The target is a DUF507 domain-containing protein from the Parcubacteria group.

Target sequence: MNSERTSLFLMANLASEVSRVLDSRNAGDKKFEVESLERANRIIDDVGRLPDMQSRKREIETLSRAIREPDISAEYLRSYFDSFVNRLLA

Starting minibinder sequence: MSKKEKKFLKEVKKELLEVLKDIYKFLKKNGIGKKEAKELEKIIKEVAKNETVSKELIKKIKKVIKKLFKKYKNSELKAMAFEVAGFLVLLE

Structure prediction before any mutation:
Amino acid sequence: MNSERTSLFLMANLASEVSRVLDSRNAGDKKFEVESLERANRIIDDVGRLPDMQSRKREIETLSRAIREPDISAEYLRSYFDSFVNRLLA
Amino acid sequence: MSKKEKKFLKEVKKELLEVLKDIYKFLKKNGIGKKEAKELEKIIKEVAKNETVSKELIKKIKKVIKKLFKKYKNSELKAMAFEVAGFLVLLE
Repeated sequence: MNSERTSLFLMANLASEVSRVLDSRNAGDKKFEVESLERANRIIDDVGRLPDMQSRKREIETLSRAIREPDISAEYLRSYFDSFVNRLLA
Repeated sequence: MSKKEKKFLKEVKKELLEVLKDIYKFLKKNGIGKKEAKELEKIIKEVAKNETVSKELIKKIKKVIKKLFKKYKNSELKAMAFEVAGFLVLLE
């Protein structure tokens, strides 16, 4: 499996975990929110180490900061990942 | 295809099947997406029946998941749709 397929798969998983962070937060489920955020942080660290993502470091850093501040960044995160997945499902 | 790669794709198929079933259960539980649920039920049976996931079946999955993703804004449903999209990347 090449680096591009790996990055797309990990980004899709990141999108899923971020969606769960936002959902758990709205539901007041702190345990699931923390668990989802921990997984999201591990995924974004892995994405940032991939060869094909080296040209997109600023984008990855922006996502990493946004994920840690979900109250402020929820609209940005939803827009970013909705656009990403629409491209995958095209 | 290597033995290792074949085992990996079999595992991806199993995971895809489980998420598709979760989406189906979600739709039924919430009484939404009745047409999509009927389509998904047929897709689930076809995925379960075959050792591999054909390109034609991948297209059917994308089509039904895209309909659900565009039609409903529920975060849990979107999370599952994101998971499906990821597994399809690995199977293509």

All structures and binding outcomes described here were predicted computationally, not measured.

The first variant carried Ile65→Leu, Phe82→Tyr and Val89→Ala. In the starting binder, Ile65 lay against target Leu89. On the binder's fourth helix, Phe82 covered target Ala15, Ser16, Ser19, Phe81 and Val85, while Val89 met target Arg5, Leu8 and Leu88. Predicted binding was reduced, and the starting design remained the baseline. Leu65 kept its contact, and Tyr82 traded target Phe81 for a hydrogen bond to target Asp82. Ala89 reached only Leu8, so lost nonpolar packing may have contributed.

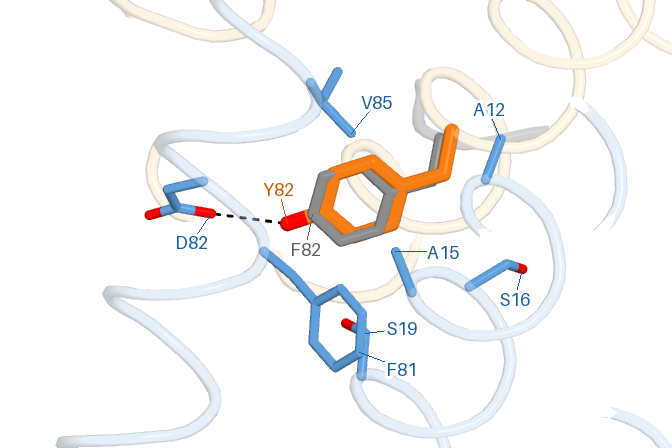
Binder Phe82→Tyr, with the old side chain in gray, the new one in orange, and target residues including Ser16, Phe81 and Asp82 in blue. In every panel, a dashed line is a polar contact in that particular model; the text follows the consensus of the predictions, so the two can differ.

The next variant combined Val19→Ser, Ala79→Gly and Glu92→Gln. Binder Val19 had no steady target contact, Ala79 rested on target Ser16 and Arg20, and the backbones of Ala79 and Glu92 hydrogen-bonded to target Ser16 and Arg5, respectively. It ranked lower. Both hydrogen bonds survived, but Gly79 lost the packing. Removing the methyl group may have loosened the fit and made the helix less stable.

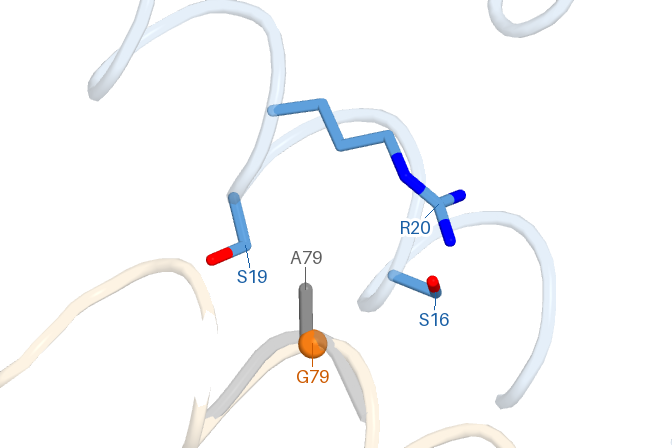
Binder Ala79→Gly beside target Ser16, Ser19 and Arg20.

Lys78→Tyr and Leu90→Met altered a binder lysine that formed a salt bridge with target Asp82 and a leucine that sat against target Met1 and Phe9. Computed binding went down sharply, and the model could not place the binder reliably. Tyrosine cannot supply the lost positive charge, and methionine is more flexible than leucine, so either mutation could have been costly.

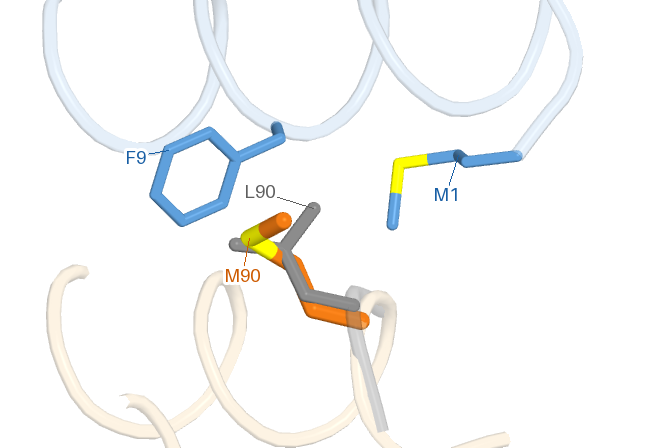
Binder Leu90→Met near target Met1 and Phe9.

Glu76→Lys and Glu83→Lys reversed two charges on the binder's fourth helix. Glu76 only grazed target Asp23, whereas Glu83 had a hydrogen bond to target Ser16 and a salt bridge with target Arg20. Predicted binding was improved, and this variant became the baseline. Lys83 gave up both bonds and merely brushed target Asn13 and Ser16, while Lys76 stayed in faint contact with Asp23. Elsewhere, the backbone of binder Leu90 gained a hydrogen bond to target Arg5. The contacts do not readily explain the gain, though positive charge may suit the neighborhood of Asp23.

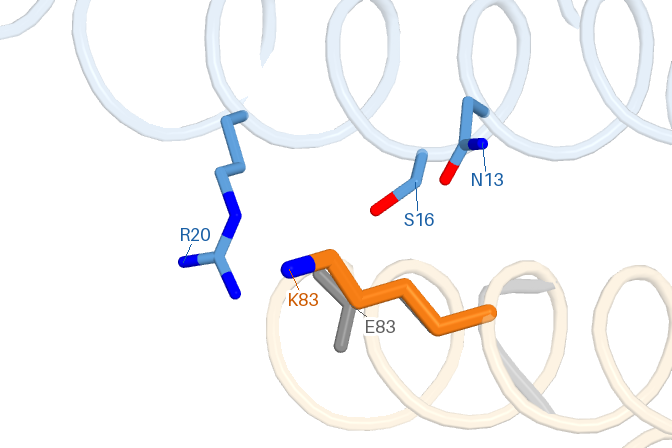
Binder Glu83→Lys with target Asn13, Ser16 and Arg20.

Lys55→Leu was then paired with Phe82→Tyr. Binder Lys55 lay away from the interface, and Phe82 still occupied the patch around target Ala15, Phe81 and Val85. Predicted binding was essentially unchanged, so the baseline stood. Tyr82 retained the ring's packing and added a hydrogen bond to target Asp82. The hydroxyl seemed tolerated, but a new hydrogen bond may only repay the cost of shedding water.

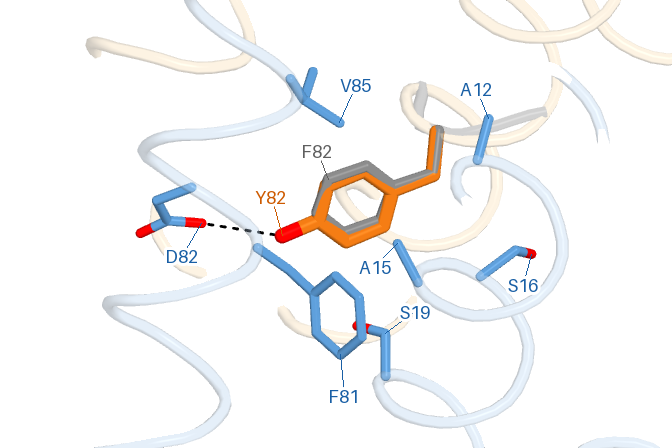
Binder Phe82→Tyr among target Ala15, Ser19, Phe81, Asp82 and Val85.

Another variant brought together Lys66→Arg, Phe82→Leu and Leu90→Phe. Binder Lys66 leaned on target Leu89, Phe82 filled its broad patch, and Leu90 touched target Met1, Phe9 and Arg5. Predicted affinity was far lower, with no dependable binding arrangement. Leucine may have been too small to replace the ring, or phenylalanine too bulky at the helix end.

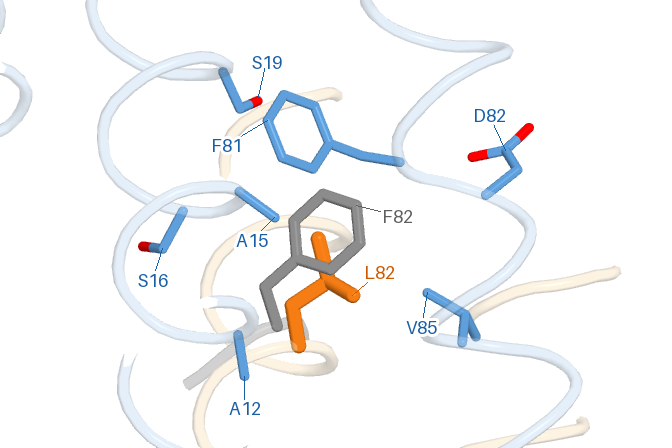
Binder Phe82→Leu facing target Ala15, Ser16, Phe81 and Val85.

Val12→Lys, Phe82→Tyr and Ala85→Leu followed. Binder Val12 made no lasting target contact, Phe82 lay across target Ala15, Ser16, Ser19, Phe81 and Val85, and Ala85 faced target Leu88 and Leu89. The variant was predicted to bind better, and all three mutations entered the baseline. Tyr82 now hydrogen-bonded to the backbone of target Phe81, and Leu85 presented a larger nonpolar surface to the same two leucines. Since tyrosine had brought no gain before, Leu85 is a plausible contributor, although its effect was not isolated.

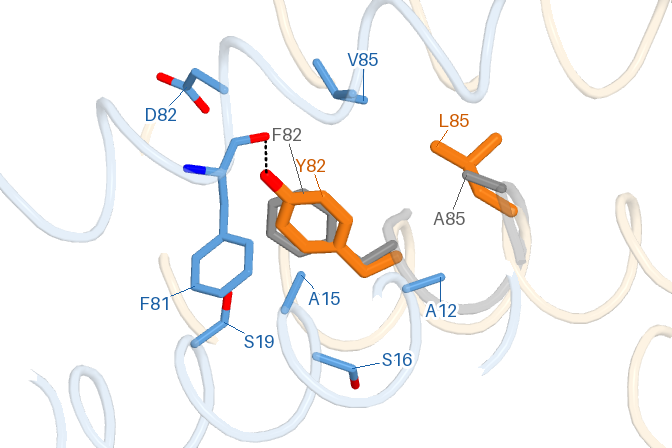
Binder Phe82→Tyr and Ala85→Leu with target Ala15, Ser16, Phe81 and Val85.

Ser75→Thr, Tyr82→Leu and Lys83→Gly were made on this baseline. Binder Ser75 touched target Leu22 and Asp23, Tyr82 held its patch and its bond to target Phe81, and Lys83 skimmed target Asn13 and Ser16. This variant ranked much lower and yielded no trustworthy pose. Leucine at binder position 82 had again coincided with loss of the pose, suggesting a need for the ring, though glycine could also have weakened the helix.

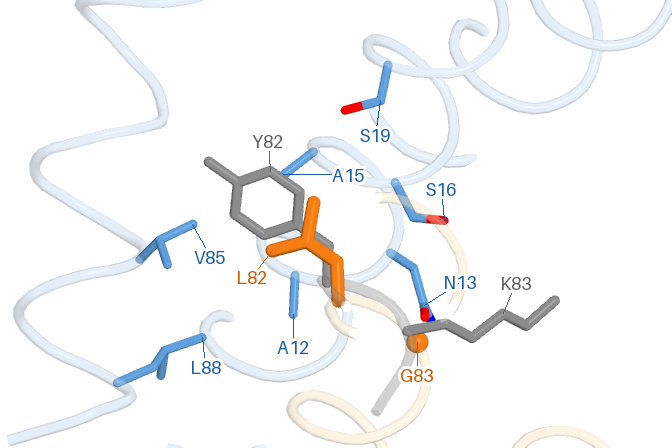
Binder Tyr82→Leu and Lys83→Gly near target Asn13, Ala15, Ser16 and Val85.

The next mutations were Ala79→Thr, Phe87→Ile and Glu92→Asp. Binder Ala79 sat against target Ser16 and Ser19, while Phe87 and Glu92 had only marginal contact with target Phe9 and Arg5, respectively. Predicted binding was greatly reduced. Thr79 hydrogen-bonded to Ser19 and reached target Arg20, and the other two positions remained peripheral. Despite the added bond, a branched side chain may have fitted poorly where the helices approach closely.

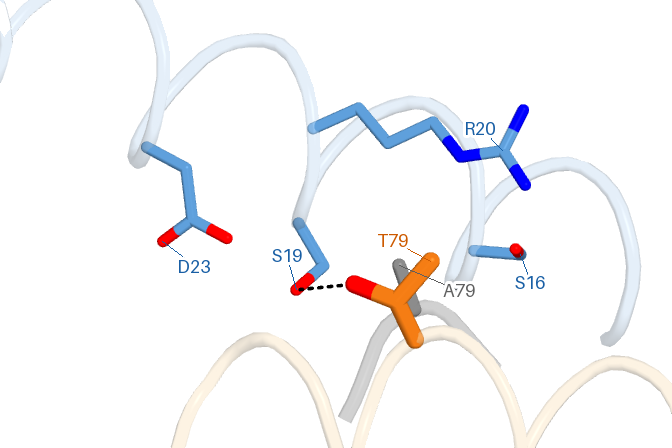
Binder Ala79→Thr opposite target Ser16, Ser19, Arg20 and Asp23.

Tyr82→Phe and Lys83→Glu restored two original binder residues, replacing the tyrosine bonded to target Phe81 and the lysine that brushed target Asn13 and Ser16. Computed binding went down. Phe82 kept the packing without the hydrogen bond, and Glu83 recovered its salt bridge with target Arg20. That bridge had now been present on the lower-ranked side of two comparisons, so it probably offered little, and the missing hydroxyl may also have mattered.

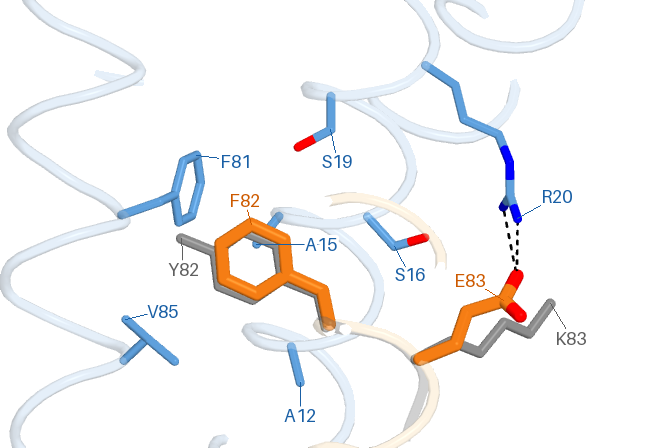
Binder Tyr82→Phe and Lys83→Glu with target Ser16, Arg20, Phe81 and Val85.

Tyr82→Asp and Leu85→Ile changed the binder ring lying on target Ala15, Ser16, Phe81 and Val85 and the leucine meeting target Leu88 and Leu89. The variant was predicted to bind far worse, and its placement was uncertain. Aspartate would put a short, charged side chain on a largely nonpolar patch near target Asp82, a likelier liability than the subtler change to isoleucine.

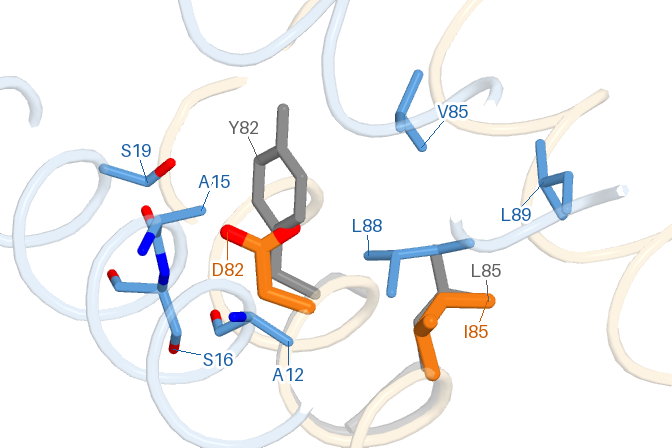
Binder Tyr82→Asp and Leu85→Ile laid onto the baseline pose, near target Ala15, Val85, Leu88 and Leu89.

Lys76→Ile, Leu90→Phe and Glu92→Leu came next. Binder Lys76 and Glu92 lightly touched target Asp23 and Arg5, respectively, and Leu90 rested on target Met1 and Phe9. Predicted affinity was much lower. Phe90 contacted Arg5 and Phe9 but lost Met1, Ile76 pressed against Asp23, and Leu92 stayed marginal. The ring may have fitted badly, and two nonpolar side chains now stood beside charges they could not complement.

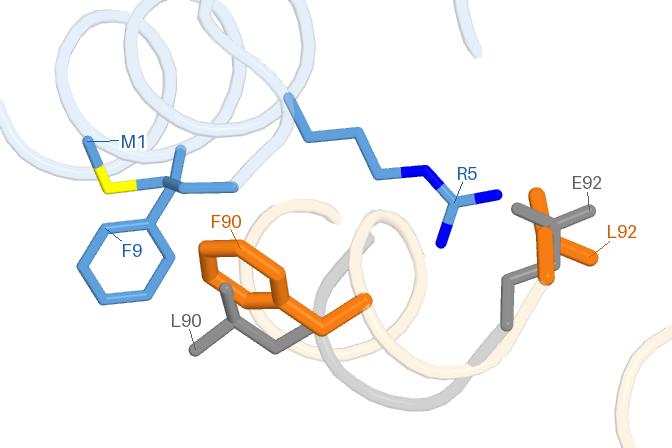
Binder Leu90→Phe and Glu92→Leu beside target Met1, Arg5 and Phe9.

A further variant contained Val19→Lys, Asn74→Ser and Phe87→Ile. Binder Val19, in the first helix, and Asn74, in a loop, made no steady target contact, and Phe87 just reached target Phe9. It ranked higher and became the baseline. None of the new side chains engaged the target consistently, so any benefit was probably indirect, perhaps through the binder's own fold. The result also made Ile87 a less likely cause of the earlier drop with Thr79 and Asp92.

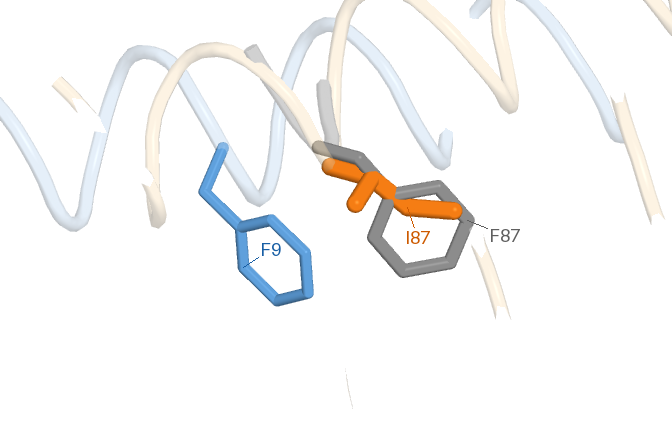
Binder Phe87→Ile near target Phe9.

Lys78→Arg and Leu85→Phe enlarged the binder residue paired with target Asp82 and the one nestled against target Leu88 and Leu89. Predicted binding was reduced. Arg78 preserved the salt bridge but also met the target's own Arg78, while Phe85 extended to target Val85, and binder Val89 lost contact with target Phe9. Repulsion between the arginines or crowding by the ring could account for this.

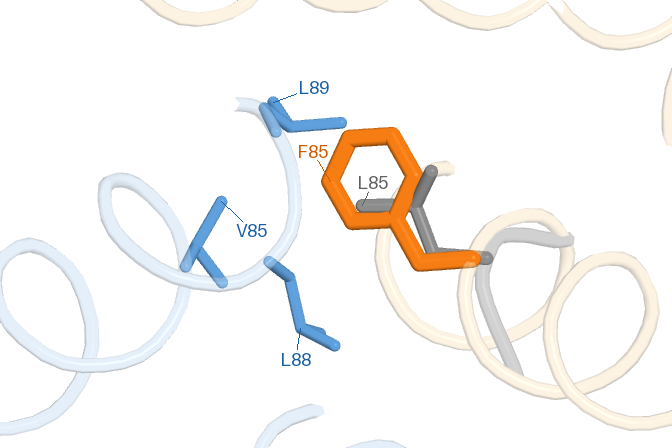
Binder Leu85→Phe against target Val85, Leu88 and Leu89.

Lys62→Arg, Ala79→Ser and Leu90→Phe were tried together. Binder Lys62 lay along target Leu89 and hydrogen-bonded to the backbone of target Ala90, Ala79 met target Ser16 and Ser19, and Leu90 met target Met1 and Phe9. Computed binding went down steeply. Ser79 added hydrogen bonds to Ser16, but Arg62 lost the bond to Ala90 and Phe90 again lost Met1. Every replacement of Leu90 had accompanied a large drop, which suggested a preference for leucine, though other mutations were always present.

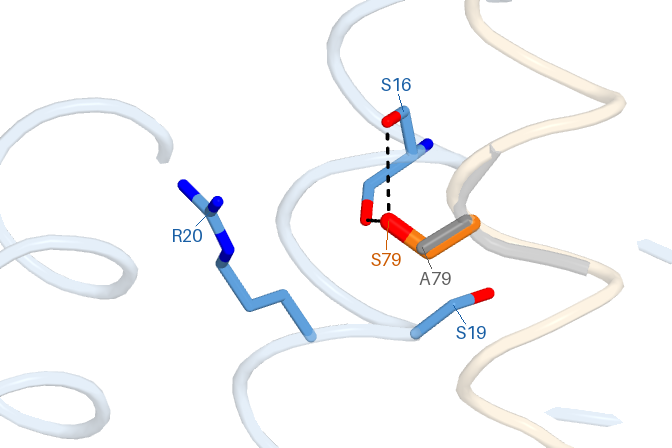
Binder Ala79→Ser next to target Ser16, Ser19 and Arg20.

Leu27→Val, Lys83→Gly and Leu85→Ala each shortened a binder side chain. Leu27 was outside the interface, Lys83 grazed target Asn13 and Ser16, and Leu85 contacted target Leu88 and Leu89. The variant ranked far lower. Ala85 still touched both leucines and Gly83 barely reached Ser16, but binder Lys62 and Tyr82 lost their hydrogen bonds to the target backbone. Thinner packing and a more flexible helix may have shifted the interface.

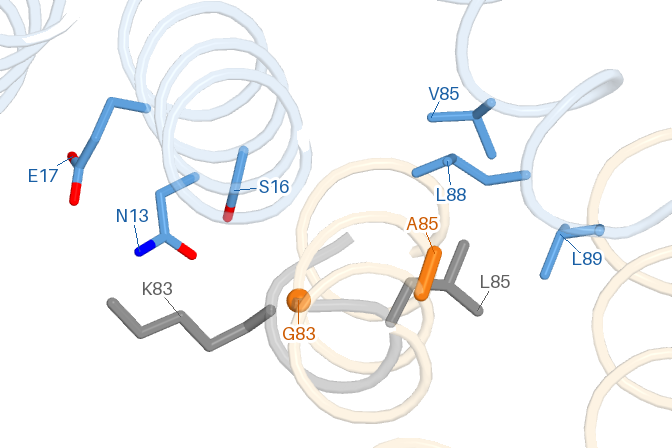
Binder Leu85→Ala and Lys83→Gly with target Asn13, Ser16, Leu88 and Leu89.

The best design overall was therefore the baseline carrying Val12→Lys, Val19→Lys, Asn74→Ser, Glu76→Lys, Phe82→Tyr, Glu83→Lys, Ala85→Leu and Phe87→Ile. It was predicted to bind far better than the starting design, with a confidently modelled interface.

Final sequence: MSKKEKKFLKEKKKELLEKLKDIYKFLKKNGIGKKEAKELEKIIKEVAKNETVSKELIKKIKKVIKKLFKKYKSSKLKAMAYKVLGILVLLE

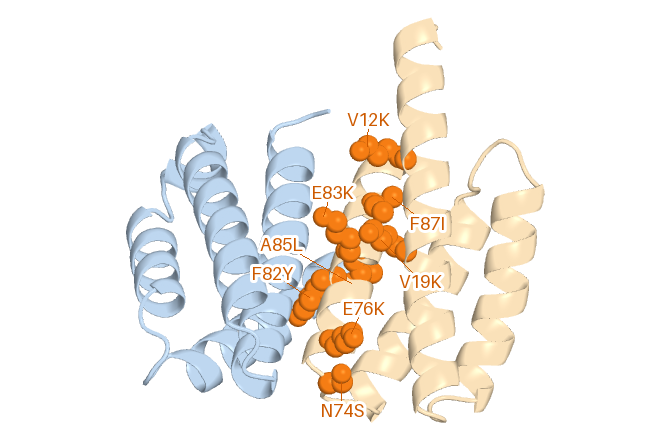
The final complex, with the target in pale blue, the binder in pale orange, and side chains that differ from the start as orange spheres.

Although no mutation was tested alone, the predictions favor a binder whose fourth helix carries closely fitted nonpolar side chains. These are an aromatic ring at position 82, tyrosine in the best design, over target Ala15, Phe81 and Val85; Leu85 against target Leu88 and Leu89; Val89 by target Arg5, Leu8 and Phe9; and Leu90 on target Met1 and Phe9. Compact Ala79 suits the close approach to target Ser16 and Ser19. At the edges, they favor binder Lys78 opposite target Asp82, Lys76 near target Asp23, Lys83 in place of glutamate, and Lys62 and Lys66 along target Leu89. They disfavor leucine or aspartate at binder position 82, rings at 85 or 90, alanine at 85 or 89, glycine at 79 or 83, and serine or threonine at 79, even when these offer extra hydrogen bonds.